Designing a minibinder against the anti-sigma factor FlgM

How does a small protein grip helices that carry greasy leucines and valines close to serines, threonines, histidines and acids? It has to cover the nonpolar surface without leaving polar groups buried and unpaired. That was the problem posed by this target, an anti-sigma-28 factor FlgM C-terminal domain-containing protein.

The target sequence was: MIYQHRKENAMAKLTIEDASRIAKETFKDSIPHIENSLNDVLKDSPIDIEVKQAILNSVIAGHKFSVDTTVALLAQLVNALQD

The starting binder, 94 residues long, was: MSKLIKLILKLLAKAMEKTADIKKENGTVTEDDIIKIAKELKDEFEEIAGKESPVSPIQLFKAFPFFYHSVSFFSTFPAEELDELKEKLEKKLN

A model of the two together, with the target as the first chain:
């Protein structure tokens, strides 16, 4: 068993790995809501199925980008505040 | 620092405070808690910022997703660290 020591006087800075893990968890938790909402909007649309899939993929990609950029910005803010 | 950036930073300090308070009271932050806090912060942002940039569909989506992700991010922190971060952030604001 590896014993982990922590500093009592300082809050640890966030690594790239920490930010990536948090972003992945945030993204994963939000996916069911996004997929359900988009499928409801698109299910009765006369749009071709390939276009429907491209719309869904584009919205999910945009959401992933929003999560990744927001988490990266917040991690930088947190690290700057700890200087 | 621009007025808009100062407003966003003030609301992030509120996000840290509200998230820490829920963790102290309940031990955990639920999805419903995150949504409620994000909506409150979005509403305050739009009230103050609306004087310069009237509400639009694009601005509404940006504010809520931003604060939702912010509160979700802060929910991964111990309440003690959130209090410390809030104090440090507020010291940098006038």
């Amino acid at each position: 068993m590896i014993y982990q020591h922590r500093k009592e006087n300082a809050m640890a800075k966030l690594t790239i790995e920490d930010a990536s893990r948090i972003a992945k968890e945030t993204f994963k938790d939000s996916i069911p809501h996004i997929e359900n909402s988009l499928n409801d909007v698109l299910k009765d649309s006369p749009i071709d199925i390939e276009v429907k899939q491209a719309i869904l993929n584009s919205v999910i990609a945009g959401h992933k980008f929003s999560v990744d950029t927001t988490v990266a910005l917040l991690a930088q803010l947190v690290n700057a505040l700890q200087d | 620092m621009s007025k808009l950036i100062k407003l966003i930073l003030k609301l992030l300090a509120k996000a840290m405070e509200k998230t820490a308070d829920i963790k102290k009271e309940n031990g955990t932050v639920t999805e419903d808690d995150i949504i409620k806090i994000a909506k409150e912060l979005k509403d305050e942002f739009e009230e103050i910022a609306g004087k310069e940039s009237p509400v639009s569909p694009i601005q509404l989506f940006k504010a809520f997703p931003f604060f939702y992700h912010s509160v979700s991010f802060f929910s991964t922190f111990p309440a003690e660290e959130l209090d410390e971060l809030k104090e440090k952030l507020e010291k940098k604001l006038n």

All structures and binding changes here were computed from modelled interfaces, not measured. At the outset, the binder's third helix lay against target residues including V67, T70, L74 and V78, while its fourth helix reached target M11 and L81. Each round made substitutions in the incumbent, the best design so far.

Round one tried S70Y, and predicted affinity fell. The binder's serine, on helix 3, had only grazed target T70 and L74. The variant could not be placed reliably on the target, so crowding by the larger ring was only a possible explanation.

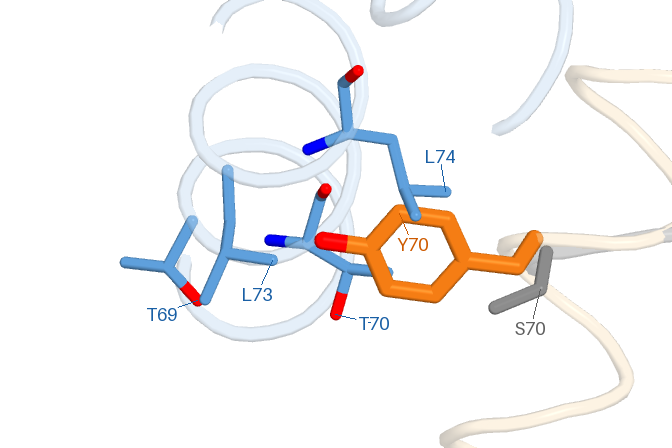
S70Y overlaid on the earlier pose near target T70 and L74, with the old side chain gray, the new one orange and target residues blue. These views use one predicted model apiece and draw its polar contacts as dashes; the text follows the consensus of the predictions, so the two can differ.

Round two brought E17K/H69N/S72R, which the calculation favored, making it the incumbent. On helix 3, serine 72 had scarcely reached target T26, whereas arginine lay along T26, D29 and S30. Binder N69 kept the histidine's contacts with target V67 and T70, and position 17, on helix 1, had no lasting contact either way. Elsewhere, binder E31 met target H33, and binder F74 met target L74. A long cation beside an aspartate plausibly helped, although no substitution was tested alone.

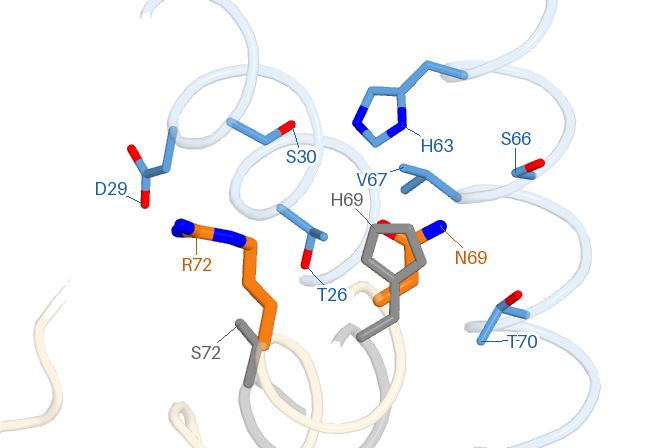
H69N and S72R with target T26, D29, S30, V67 and T70.

With P65S/S70K/E84L in round three, predicted affinity fell steeply. Binder P65 and S70 had lightly touched the target at S66 and at T70 and L74, respectively, while E84 on helix 4 had rested on target M11. No trustworthy complex emerged, leaving the cause open.

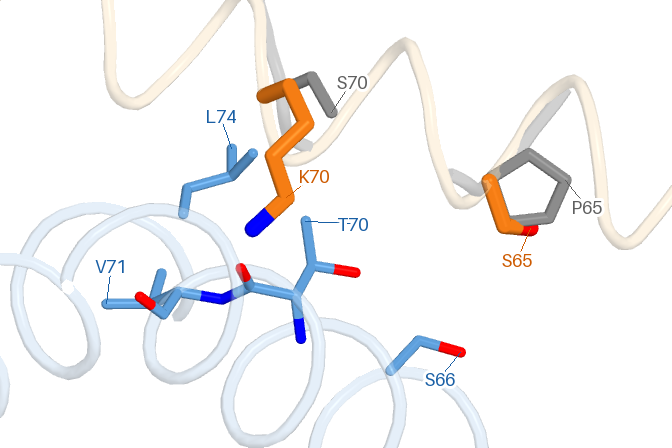
S70K and P65S overlaid on the earlier pose near target S66, T70 and L74.

In round four, L89Y was strongly disfavored. The leucine, on binder helix 4, had sat against target L81. The variant's placement was too uncertain for contacts to explain the loss.

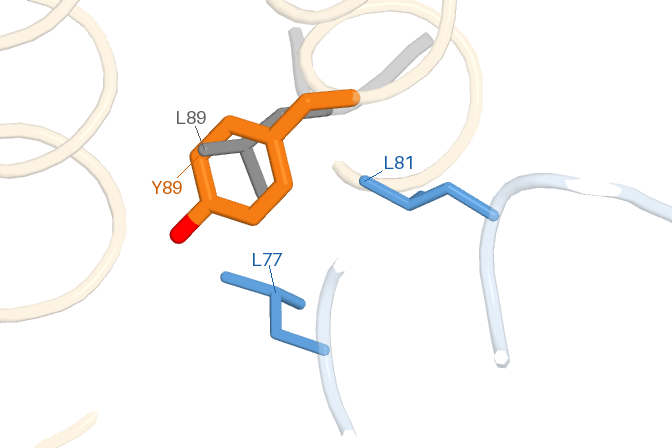
L89Y beside target L77 and L81.

Round five combined E31K/N69H/T76A, and predicted affinity fell. Reversing the charge at binder position 31, on helix 2, exchanged contact with target H33 for a glancing approach to D29. Alanine gave up the threonine's faint touch on target I22. The restored histidine still met target V67 and T70, but binder F74 left target L74. Any of these shifts could have contributed.

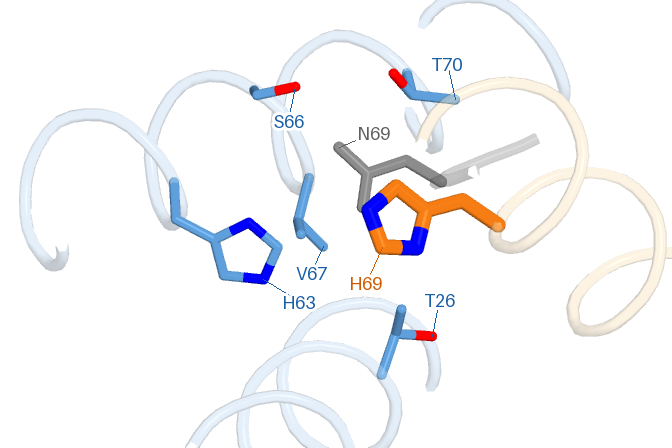
N69H among target S66, V67 and T70.

F77V, in round six, sent predicted affinity sharply down. From the loop between binder helices 3 and 4, phenylalanine had covered target V78; valine touched target M11 instead. The short, branched side chain probably could not fill the space the ring had occupied.

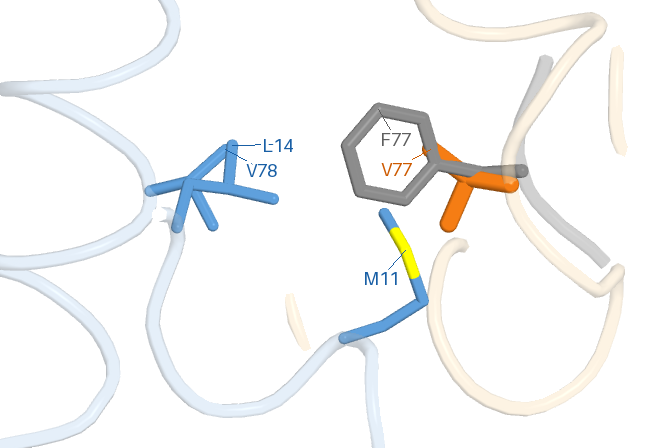
F77V with target M11, L14 and V78.

Round seven tested Q59T/N69H/E81Q, and the calculation disfavored it. Binder position 59, on helix 3, stayed out of steady contact. Glutamine 81, on helix 4, kept target M11 but lost the glutamate's salt bridge to target R6. Histidine 69 added target S66, while binder F74 again slipped off target L74. These effects could not be separated.

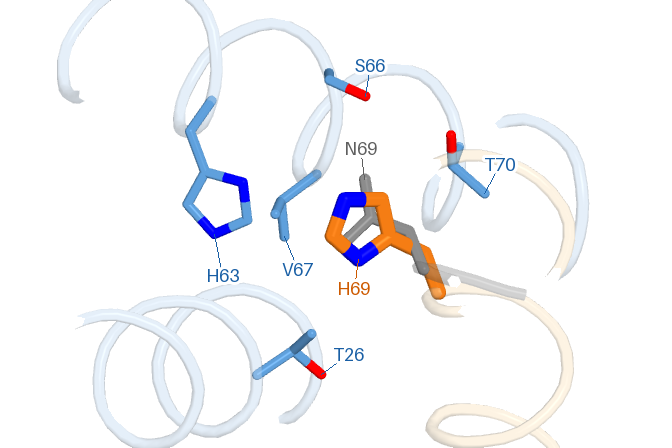
N69H near target H63, S66, V67 and T70.

For F74R/L85Q/L89E, in round eight, predicted affinity fell a long way. Binder F74 had covered target L74; L85 had met target M11, V78 and L81; and L89 had shared that last leucine. No dependable arrangement was found, plausibly because polar and charged groups now faced a greasy surface.

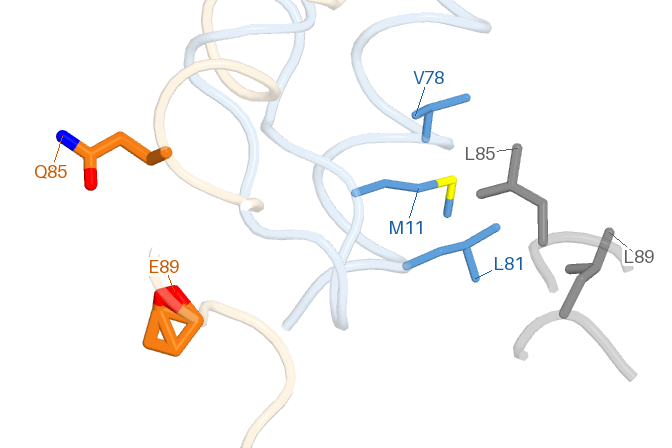
L85Q and L89E overlaid on the earlier pose near target M11, V78 and L81.

Round nine, F66Y/F77L/L85R, was heavily disfavored. It added a hydroxyl to the helix 3 ring lying on target T70, removed the loop's ring from target V78, and put a charge where leucine had met target V78 and L81. Each was a conceivable liability, but the modelled complex was too uncertain to assign blame.

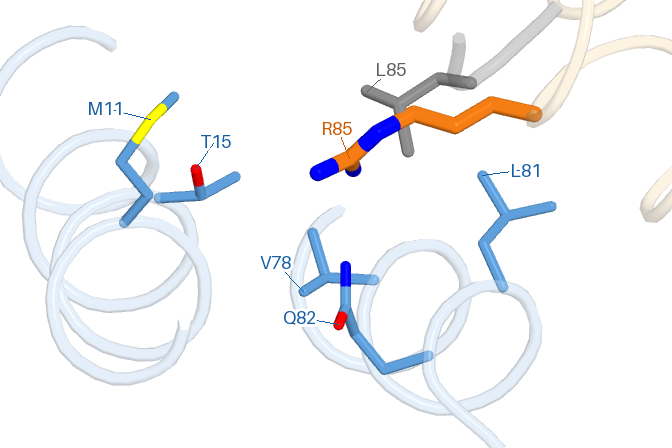
L85R with target M11, V78 and L81.

Round ten returned to S70Y on the current incumbent, and predicted affinity fell sharply. Again the variant found no convincing fit. Together with the earlier lysine variant, this suggested little room where the serine approached target T70 and L74.

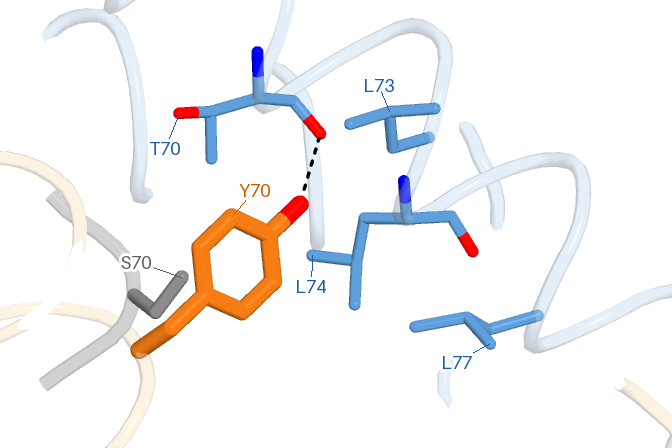
S70Y near target T70, L73, L74 and L77.

E81P, in round eleven, left predicted affinity essentially unchanged, and the incumbent stayed. Proline kept contact with target M11, although the salt bridge to target R6 vanished and binder F77 lost target V78. That salt bridge therefore seemed dispensable.

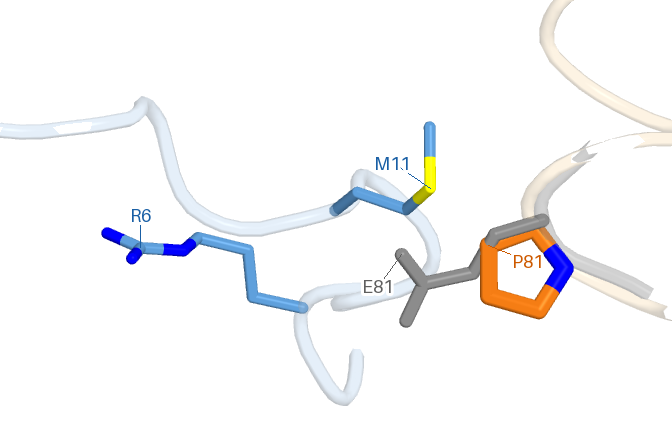
E81P beside target R6 and M11.

Round twelve introduced N69H/R72S/T76L and was disfavored. Leucine 76 settled against target I22 and histidine 69 added target S66, but serine 72 surrendered the arginine's hold on target T26, D29 and S30. Binder E31 also left target H33. The result was consistent with a useful arginine, without isolating it.

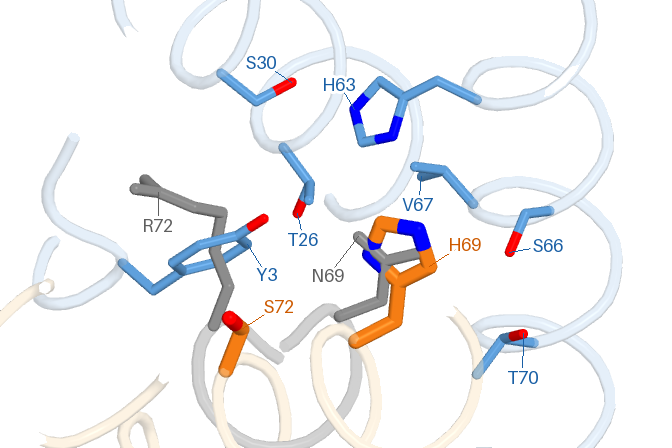
N69H and R72S with target T26, S30, S66, V67 and T70.

In round thirteen, F73Y produced a large fall in predicted affinity. This helix 3 phenylalanine had nestled among target I22, V71, L74 and V78. The variant could not be positioned with confidence, but burying a hydroxyl among those hydrocarbons would probably be costly.

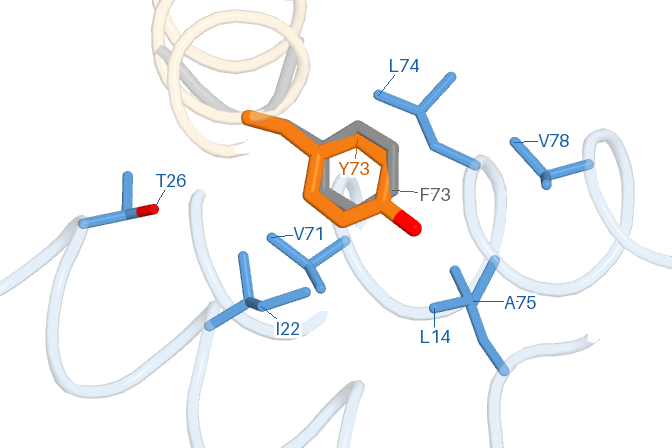
F73Y among target I22, V71, L74 and V78.

Round fourteen made E31K/E81Q/K92F, which the calculation disfavored. Lysine 31 lost target H33, glutamine 81 lost the bridge to target R6, and phenylalanine 92, on helix 4, failed to keep the lysine's contact with target L81. Binder N69 and F74 also left target V67 and L74, respectively. A greasier side chain had not guaranteed more packing.

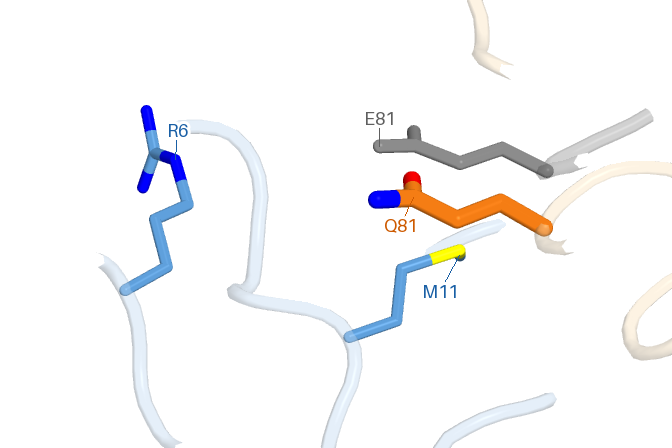
E81Q with target R6 and M11.

Round fifteen tried I35V/P65E/E81Q; predicted affinity rose, and this became the incumbent. Where proline had only brushed target S66, glutamate 65 lay against target I34 and hydrogen-bonded to H63 and S66. Valine 35, on helix 2, kept target H33, while glutamine 81 lost target R6 and barely reached M11. Binder F61 gained target I34, and binder E31 hydrogen-bonded to target H33, though near the like charge of D29. The new carboxylate's pairing with polar donors was the likeliest benefit, but the substitutions were only judged together.

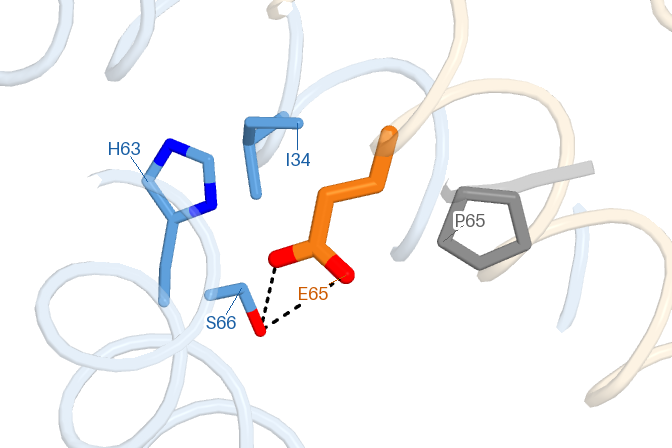
P65E with target I34, H63 and S66.

With F77Y in round sixteen, predicted affinity held about level, so phenylalanine was retained. Tyrosine still covered target V78, although binder Y68 lost a hydrogen bond to the backbone of target D29. This loop position apparently accepted a hydroxyl so long as the ring remained.

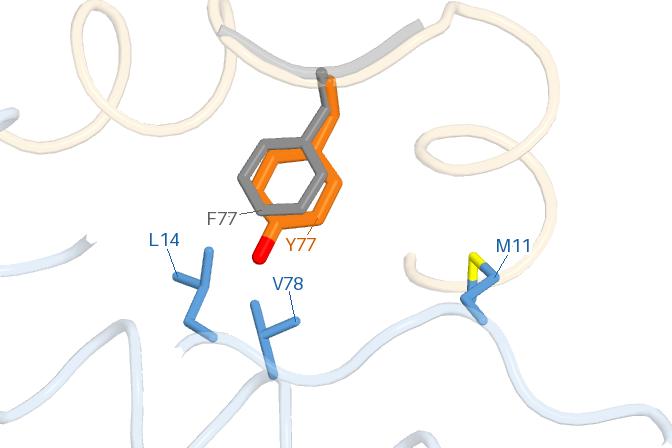
F77Y near target M11, L14 and V78.

Round seventeen revisited F73Y, and the calculation strongly disfavored it. Tyrosine kept target L14, I22, L74 and A75 but lost V71 and V78. Unlike the loop site, this nonpolar pocket seemed unable to accommodate the extra hydroxyl.

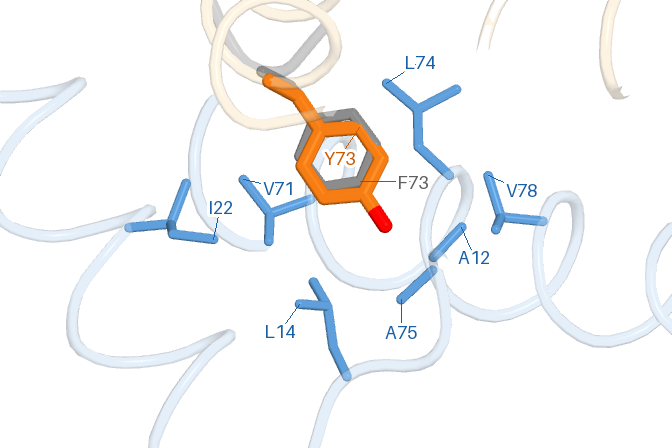
F73Y among target L14, I22, V71, L74, A75 and V78.

After E31D/K62F/L85E in round eighteen, predicted affinity fell steeply. Aspartate 31 preserved the hydrogen bond to target H33, but phenylalanine 62, on helix 3, lost the lysine's bond to target S66. Glutamate 85 still touched target V78 and L81, now pressing a charge against hydrocarbon. Both the missing bond and the cost of stripping water from that charge may have mattered.

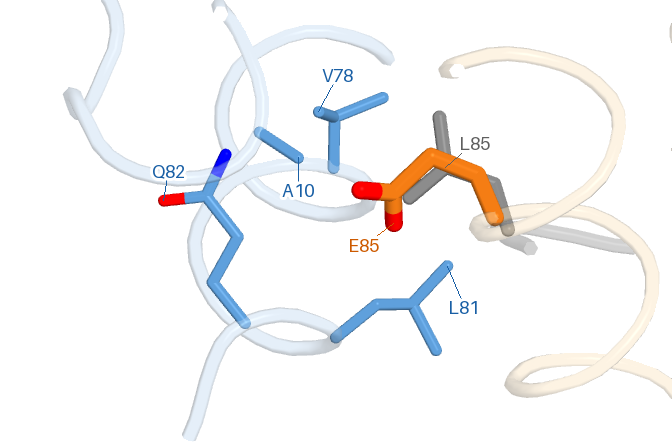
L85E beside target V78, L81 and Q82.

Round nineteen retested L89Y, and predicted affinity rose, giving a new incumbent. Tyrosine lay on target L77 where leucine had met L81. Binder P57 gained target V41, and binder R72 reached target E25 and hydrogen-bonded to T26, while binder Y68 lost its bond to the target D29 backbone. The same substitution had been strongly disfavored before I35V/P65E/E81Q arrived. Perhaps the added polar contacts steadied the complex enough to admit the ring, though the contacts did not establish why.

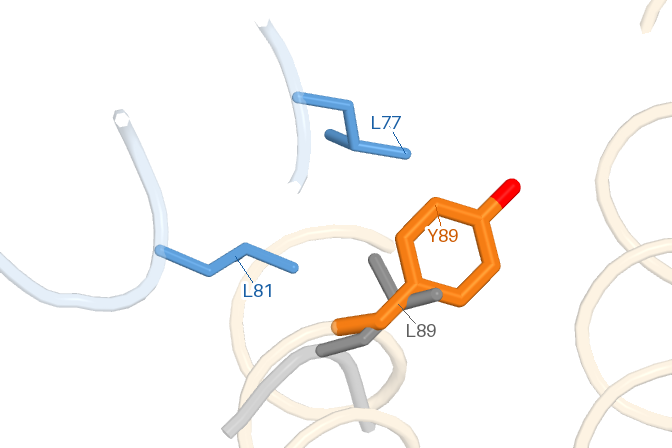
L89Y with target L77 and L81.

That design was the best overall. It carried E17K/I35V/P65E/H69N/S72R/E81Q/L89Y, had a confidently modelled interface, and was strongly favored over the start.

Its sequence was: MSKLIKLILKLLAKAMKKTADIKKENGTVTEDDIVKIAKELKDEFEEIAGKESPVSPIQLFKAFEFFYNSVRFFSTFPAEQLDELKEKYEKKLN

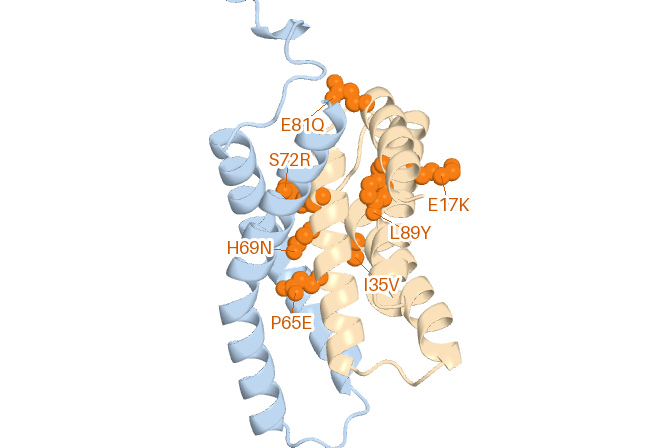
The final complex, with the target pale blue, the binder pale orange and side chains that differ from the start as orange spheres.

So what did this target want? Along its nonpolar surface, the predictions favored phenylalanine at binder position 73, an aromatic ring at 77 over target V78, and leucine at 85 against target V78 and L81, with binder F74 alongside. Binder position 89 suited leucine or tyrosine, the latter only in the later background. Along the polar surface, on evidence from combined substitutions, they favored binder R72 by target T26 and D29, binder E65 by target H63 and S66, binder K62 by target S66, binder N69 by target V67 and T70, and binder E31 by target H33. The salt bridge from binder position 81 appeared optional. The predictions argued against bulk at binder position 70, a hydroxyl at 73, a small side chain at 77 and, less directly, polar or charged groups at 85.